User: The target is a putative beta-lactamase-inhibitor-like PepSY-like domain-containing protein from Puia. What kind of site does it offer this 66-residue minibinder?

Target: MKKLLQMLFVCGFLFVAGGAQAQFRSVPAAVTDSFKARYPSATAVSWSDKMLAGAFVATFTMDKDKYTARFNNEGVWQYSTKKITQNDLPAPVKDGLAKSKYAGSEWEVKEVTMKFLPGTVVQYEILVKKSGINQKHLLFSSEGQLLKDSSTI

Starting binder: QELQQLIQLYINYYQRYQQEIQQRRQLNQQQGGGGDEELEEEILDLEFDFEHQADAIMDEIKKALQ

Predicted complex (target, then binder):
Amino acid sequence: MKKLLQMLFVCGFLFVAGGAQAQFRSVPAAVTDSFKARYPSATAVSWSDKMLAGAFVATFTMDKDKYTARFNNEGVWQYSTKKITQNDLPAPVKDGLAKSKYAGSEWEVKEVTMKFLPGTVVQYEILVKKSGINQKHLLFSSEGQLLKDSSTI
Amino acid sequence: QELQQLIQLYINYYQRYQQEIQQRRQLNQQQGGGGDEELEEEILDLEFDFEHQADAIMDEIKKALQ
């Protein structure tokens, strides 16, 4: 069908033009050494090459929780994430969400992520979805302040 | 038609992301490369917006292909 052929052509173009190719750079030793030093008990480790951003992201399991850890090309740690539930949010963040413009029943919380940054800073990302591509990622401080929200498509 | 519009939207977002990163890297090099920490922060801000939007579009594309 003509639609299918057009879709395959555009998808193939996206793979080539977007850099989402099957060929990845080897993860530098500086990155893997930094990762192993930070997360010696990690299991099920897989790597993603963020070539455009100049970074590598490990996805891994630790203590039955799902994590990511991001490093620049030189092995400098940038941040890590841990997937959590909405019930795991600190009370100030729950309050901040409830007072935001995303508190309405039209928004469904789909995913909650704890974000660890340098300087022992912790932030929380909350994915809220209304419909289709109408979703927002919300970034909260640990004190419940909405720091930013993603652009609407 | 809707699937084609979603694919074009994804392409447009990815191309803008590439252009923004390339422009920021070129500017940093023209200024002697001394702003590497600021460049990394700008890239992380761009990623926050772009990847979340791109993921939303890709999820809808996947649904349309089922």

Model: The site combines hydrophobic helical patches, strands bearing several lysines and an arginine, and loops that include the target's C-terminal tail. The binder lays two helices against it. All structures and binding changes here come from computer predictions, not from measurements. Each design is built on and compared with the incumbent, the best design so far.

User: What does Leu9Met+Ile21Asp do to the starting binder?

Model: It is predicted to be severely damaging. In the first helix, Leu9 only grazes target Ile133 and Ile153, while Ile21 rests against target Leu52. The variant cannot be placed reliably, so its contacts are unknown, but a charged aspartate would probably make a poor partner for that leucine.

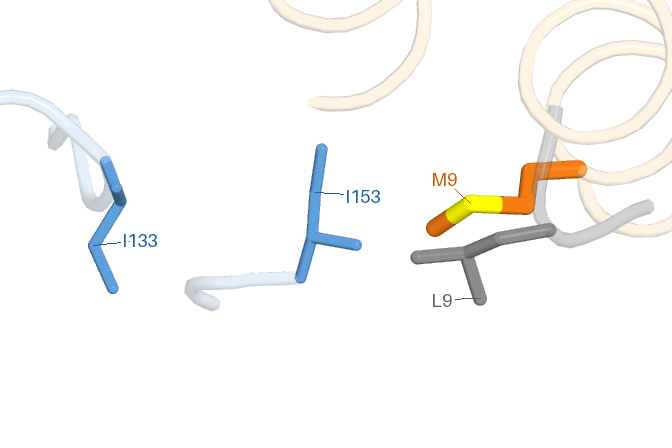
Leu9Met near target Ile133 and Ile153, with the old side chain gray, the new one orange and target residues blue. The close-ups each come from a single predicted structure, whose polar contacts are dashed; the text goes by what most predictions agree on, which may be fewer bonds.

User: And Leu9Met+Arg25Gln?

Model: This pair is predicted to destabilize the complex. Binder Arg25 hydrogen-bonds to the backbone of target Leu52 and Ala53. The shorter glutamine may not reach, although there is no dependable structure to confirm this, and Leu9Met could contribute.

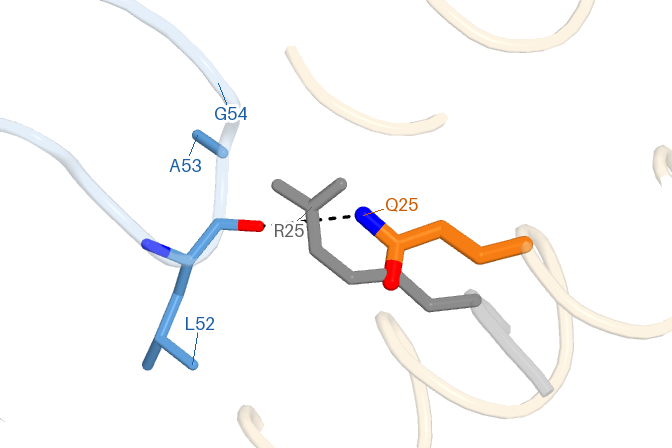
Arg25Gln with target Leu52, Ala53 and Gly54.

User: How about Glu47Trp+Gln53Ser, in the second helix?

Model: The design is predicted to be very damaging. Glu47 forms a salt bridge with target Arg70, while Gln53 hydrogen-bonds to the backbone of target Ser151 and touches Ile153. The new arrangement is uncertain, but tryptophan cannot supply the negative charge, and serine may fall short of the tail.

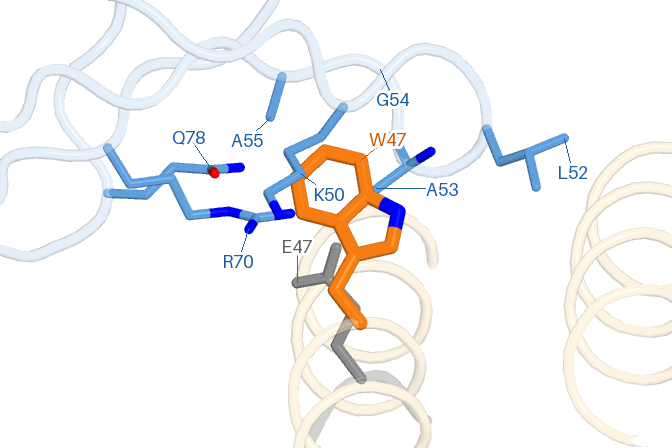
Glu47Trp, laid onto the earlier design's pose, with target Lys50, Ala53 and Arg70.

User: What happens with Tyr13Thr+Leu44Ala?

Model: It is predicted to destabilize the complex greatly. Tyr13 lies against target Ile153, and Leu44 against target Arg70 and Tyr79. No clear binding mode emerges, but both substitutions shrink a contacting side chain, plausibly leaving gaps.

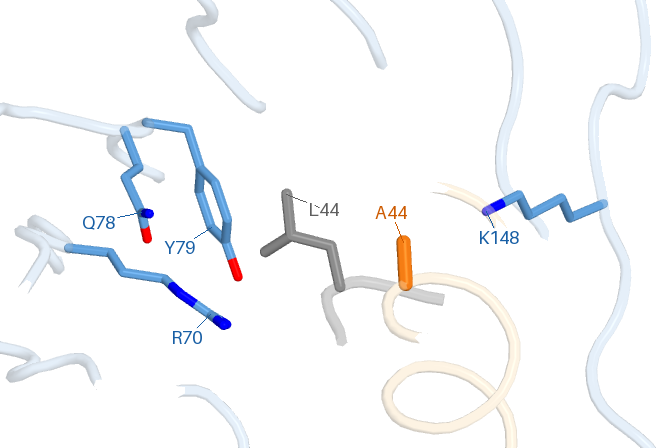
Leu44Ala with target Arg70, Gln78, Tyr79 and Lys148.

User: And Tyr10Phe+Asp45Glu?

Model: These are predicted to be damaging. Tyr10 has no consistent target contact, and Asp45 pairs with target Lys148. Glutamate keeps the charge and the variant's placement is unresolved, so the contacts do not explain the result.

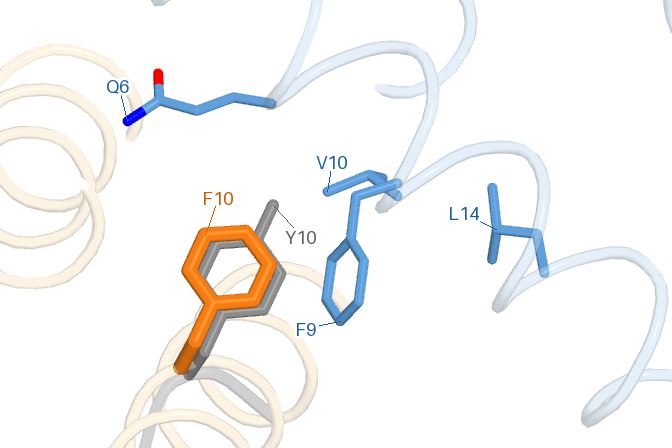
Tyr10Phe with target Gln6, Phe9, Val10 and Leu14.

User: How does Glu51Trp+Gln53Phe fare?

Model: It is predicted to be highly damaging. The aromatic side chains can reproduce neither Glu51's salt bridge with target Lys50 nor Gln53's hydrogen bond to the target's tail. Those losses are a likely cause, though the new contacts cannot be established.

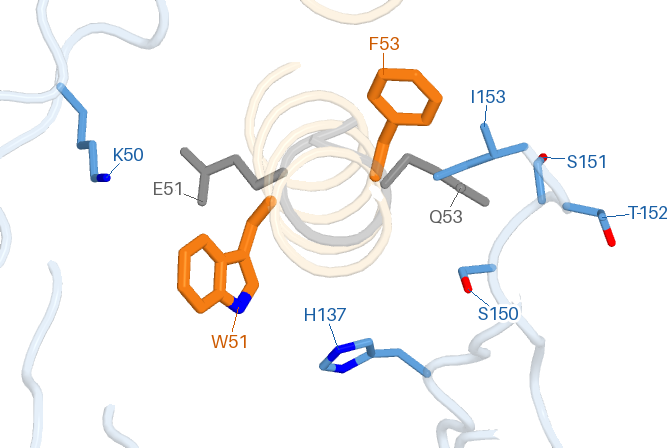
Glu51Trp+Gln53Phe, laid onto the earlier design's pose, with target Lys50, Ser151 and Ile153.

User: What about Ile21Ser+Glu60Phe?

Model: The pair is predicted to destabilize the complex sharply. Glu60 forms a salt bridge with target Lys129 and sits against Gly132 and Ile133. Phenylalanine removes that charge, while serine offers target Leu52 less hydrophobic surface than Ile21 does. Either could matter, and the model finds no trustworthy placement.

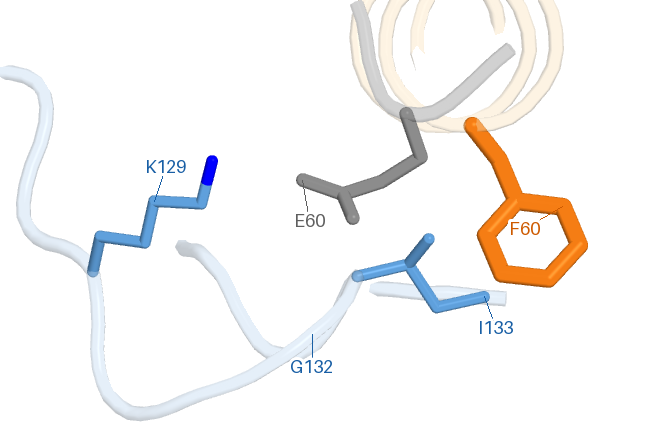
Glu60Phe with target Lys129, Gly132 and Ile133.

User: And Leu6Ala+Phe48Tyr?

Model: This design is predicted to be damaging. Leu6 merely brushes target Ile133, whereas Phe48 lies across target Glu125, His137, Leu139 and Lys148 through Ser150. An added hydroxyl might fit awkwardly on that rigid ring, but without a reliable structure, the alanine cannot be excluded as the cause.

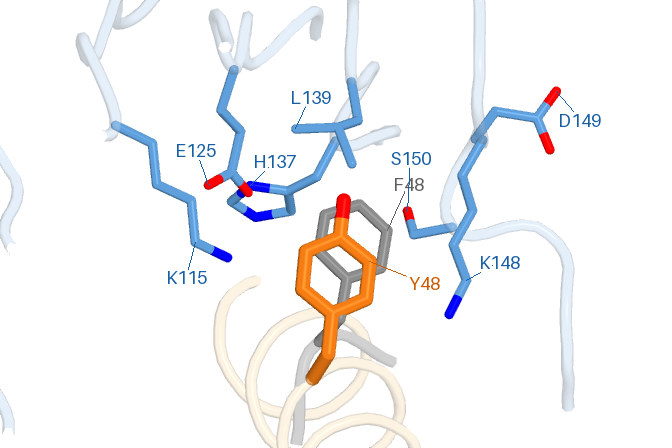
Phe48Tyr with target Glu125, His137, Leu139 and Lys148.

User: What does Leu44Tyr+Glu51Trp do?

Model: It is predicted to destabilize the complex severely. Tyrosine may crowd the place leucine occupies beside target Arg70 and Tyr79, and target Lys50 again loses its acidic partner. How this variant would sit is unclear.

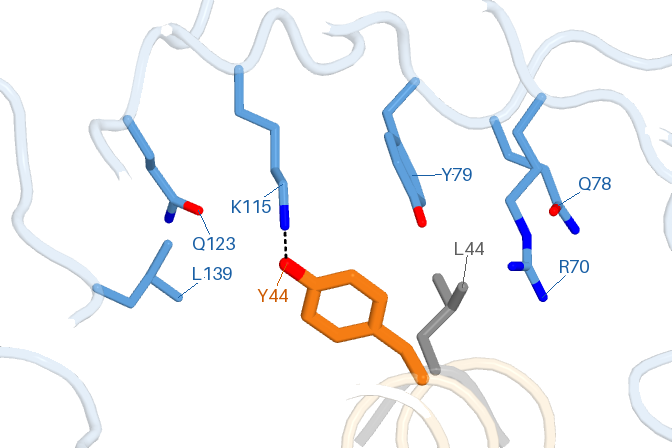
Leu44Tyr with target Arg70, Gln78, Tyr79 and Lys115.

User: How about Arg25Ile+Glu40Tyr?

Model: Together they are predicted to be very damaging. Isoleucine's side chain cannot make Arg25's hydrogen bonds to the target backbone, and tyrosine may not preserve Glu40's hydrogen bond to target Asn72. This reading rests on the old contacts, since the new ones are undetermined. The starting binder remains the incumbent.

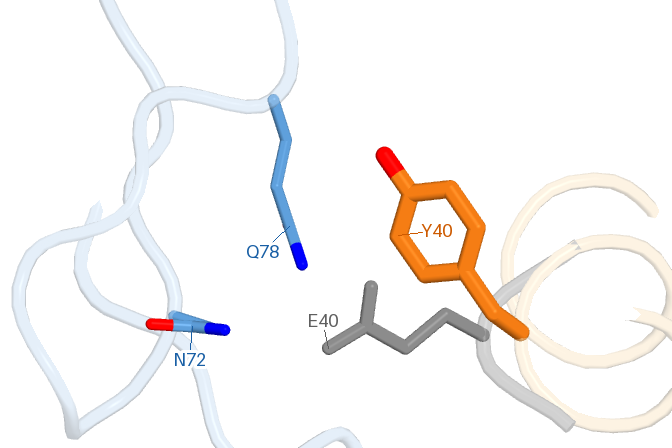
Glu40Tyr with target Asn72 and Gln78.

User: And Leu44Ile+Asp55Arg?

Model: The pair is predicted to be advantageous, and this design becomes the incumbent. Where leucine meets target Arg70 and Tyr79, Ile44 meets Gln78 and Tyr79, keeping the same hydrophobic bulk in a different shape. Asp55 has no regular partner, but Arg55 forms a salt bridge with target Glu111.

Elsewhere, binder Phe48 gains a backbone hydrogen bond to target His137 and contact with Leu138, and binder Leu65 reaches target Leu14. The bridge from Glu60 to target Lys129 is lost. The gain could come from the reshaped packing, the new charge pair or both.

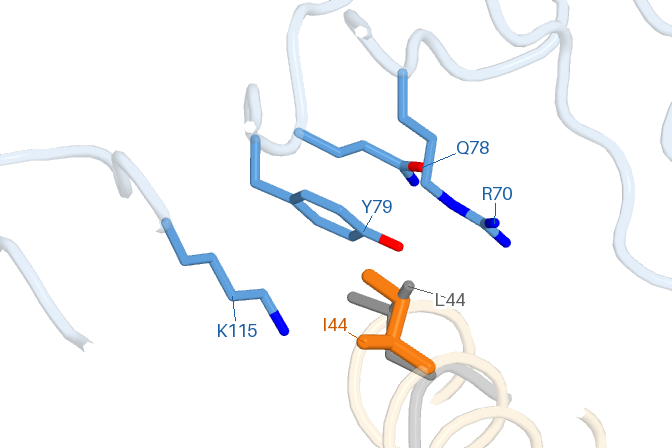
Leu44Ile with target Arg70, Gln78, Tyr79 and Lys115.

User: On that incumbent, what does Ile44Asp+Ala56Ser do?

Model: It is predicted to be severely damaging. Aspartate replaces the hydrophobic side chain beside target Gln78 and Tyr79, and serine adds a hydroxyl where Ala56 nestles against target Ile133 and Gln135. Burying these polar groups may be costly, though no settled structure shows it.

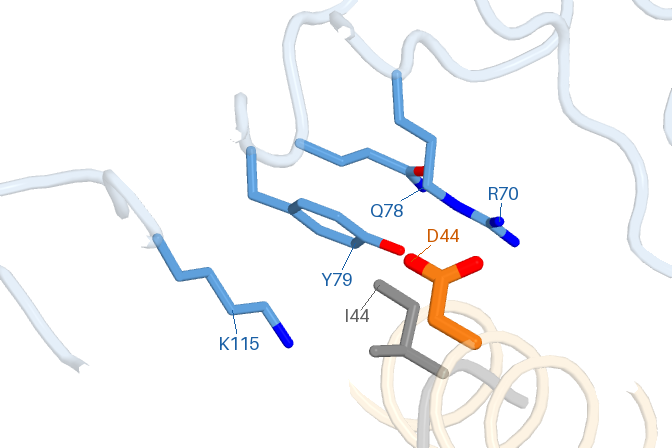
Ile44Asp, laid onto the earlier design's pose, with target Arg70, Gln78 and Tyr79.

User: What about Ile7Gln+Phe48Glu?

Model: This design is predicted to stabilize the complex, so both substitutions join the incumbent. Gln7 keeps isoleucine's contacts with target Phe9, Val10 and Phe13. Glu48 gives up the ring's packing around target His137 and Leu139. It instead lies against target Tyr79, hydrogen-bonds to it and forms a salt bridge with Lys115, which suggests that an acid suits this basic neighborhood.

Binder Leu3 also gains contact with target Val10, and binder Glu47 with target Lys50 and Ala53. A potentially repulsive approach of Glu40 to target Glu74 disappears, as do Asp45's bridge to target Lys148 and Asp49's hydrogen bond to the backbone of target Ser151. Neither substitution can be credited alone.

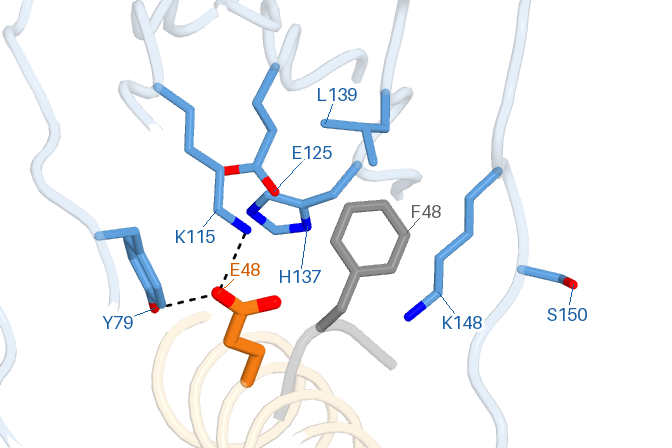
Phe48Glu with target Tyr79, Lys115, His137 and Leu139.

User: How does Gln7Leu+Leu46Met fare?

Model: It is predicted to destabilize the complex greatly. Gln7 touches target Phe9, Val10 and Phe13, and Leu46 touches target Thr152, but neither replacement holds a lasting contact. Binder Glu40 and Asp49 lose hydrogen bonds to target Gln78 and the Thr152 backbone, respectively, and Glu40 again nears target Glu74. Leucine would seem suited to the hydrophobic patch, so the scattered losses may reflect a shift of the whole binder.

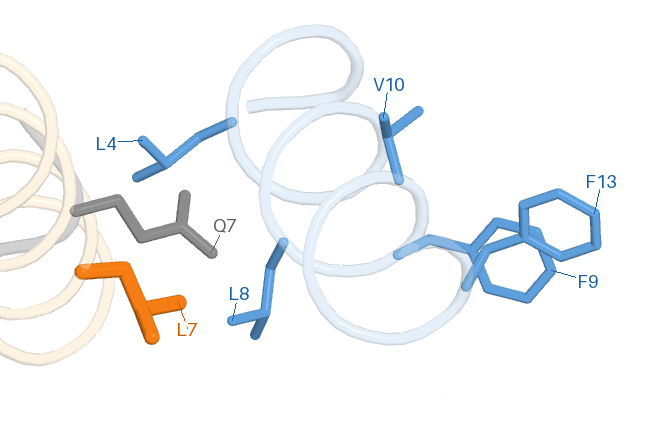
Gln7Leu with target Phe9, Val10 and Phe13.

User: And Tyr13His+Leu65Gly?

Model: These are predicted to be damaging. His13 loses tyrosine's contact with target Ile153, and Gly65 only skims target Gln6, whereas leucine rests on Val10. Binder Arg16 and Leu3 also part from target Ile153 and Val10, respectively. Reduced packing at both patches probably outweighs a new hydrogen bond from His52 to target Glu125.

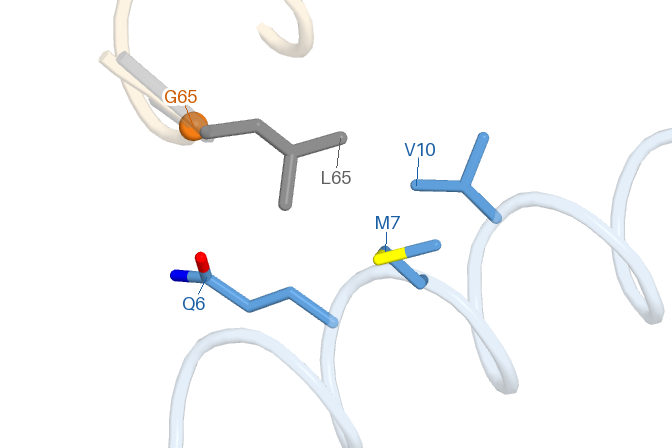
Leu65Gly with target Gln6, Met7 and Val10.

User: What happens with Lys63Tyr+Leu65Gln?

Model: The pair is predicted to be tolerated, with essentially no change, so the incumbent stays. Tyr63 removes a positive charge near target Lys129 but finds no partner. Gln65 loses contact with target Val10, as does binder Leu3, and binder Gln7 and Tyr10 leave target Phe13. Relief of repulsion may offset the lost packing.

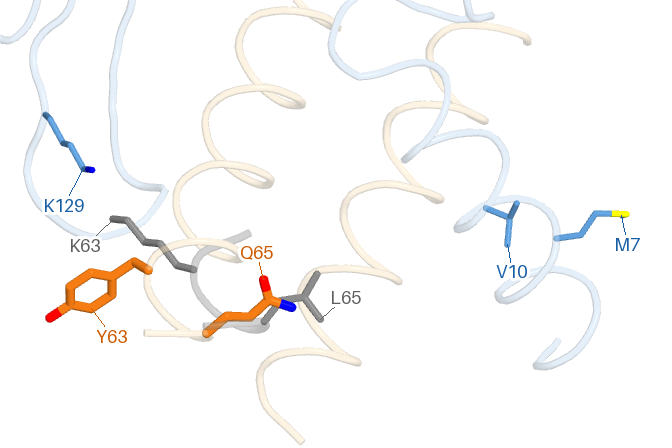
Lys63Tyr+Leu65Gln with target Met7, Val10 and Lys129.

User: Which design is best overall?

Model: The one carrying Ile7Gln+Leu44Ile+Phe48Glu+Asp55Arg. These substitutions are predicted to stabilize the complex greatly relative to the start, and the interface is modelled with confidence.

Its sequence: QELQQLQQLYINYYQRYQQEIQQRRQLNQQQGGGGDEELEEEIIDLEEDFEHQARAIMDEIKKALQ

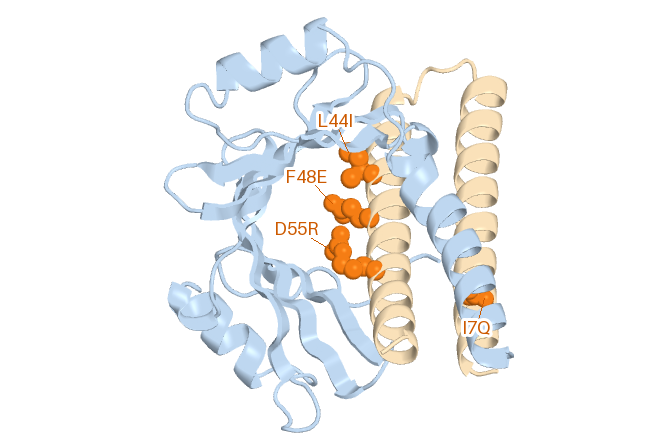
The whole final complex, with the target pale blue, the binder pale orange and side chains that differ from the start as orange spheres.

User: What does this target want from a binder?

Model: The predictions favor an acidic second helix facing the target's basic residues. Binder Glu47, Glu48, Asp49, Glu51 and Glu60 pair with target Arg70, Lys115, Lys148, Lys50 and Lys129, respectively, that last bridge being present again in the final model. Binder Glu40 adds hydrogen bonds to target Asn72 and Gln78. Among these acids, position 44 appears to need a medium-sized aliphatic side chain such as isoleucine against target Tyr79. Arg55 is carried forward, but its bridge is not among the final contacts, so its role is uncertain.

Packing surrounds these charges. Binder Tyr14, Tyr17 and Gln18 gather around target Leu52, whose backbone accepts a hydrogen bond from binder Arg25, and binder Tyr13 covers target Ile153. Binder Leu3, Gln7, Tyr10, Met58, Ile61 and Leu65 line the target helix around Val10 and Phe13.

The predictions disfavor designs with aromatics replacing the acids at binder positions 40, 47, 51 or 60, with alanine, tyrosine or aspartate at 44, with smaller side chains at 13 or 25, or with small polar ones at 21. Because every design changes two residues together, these single-position preferences remain inferences.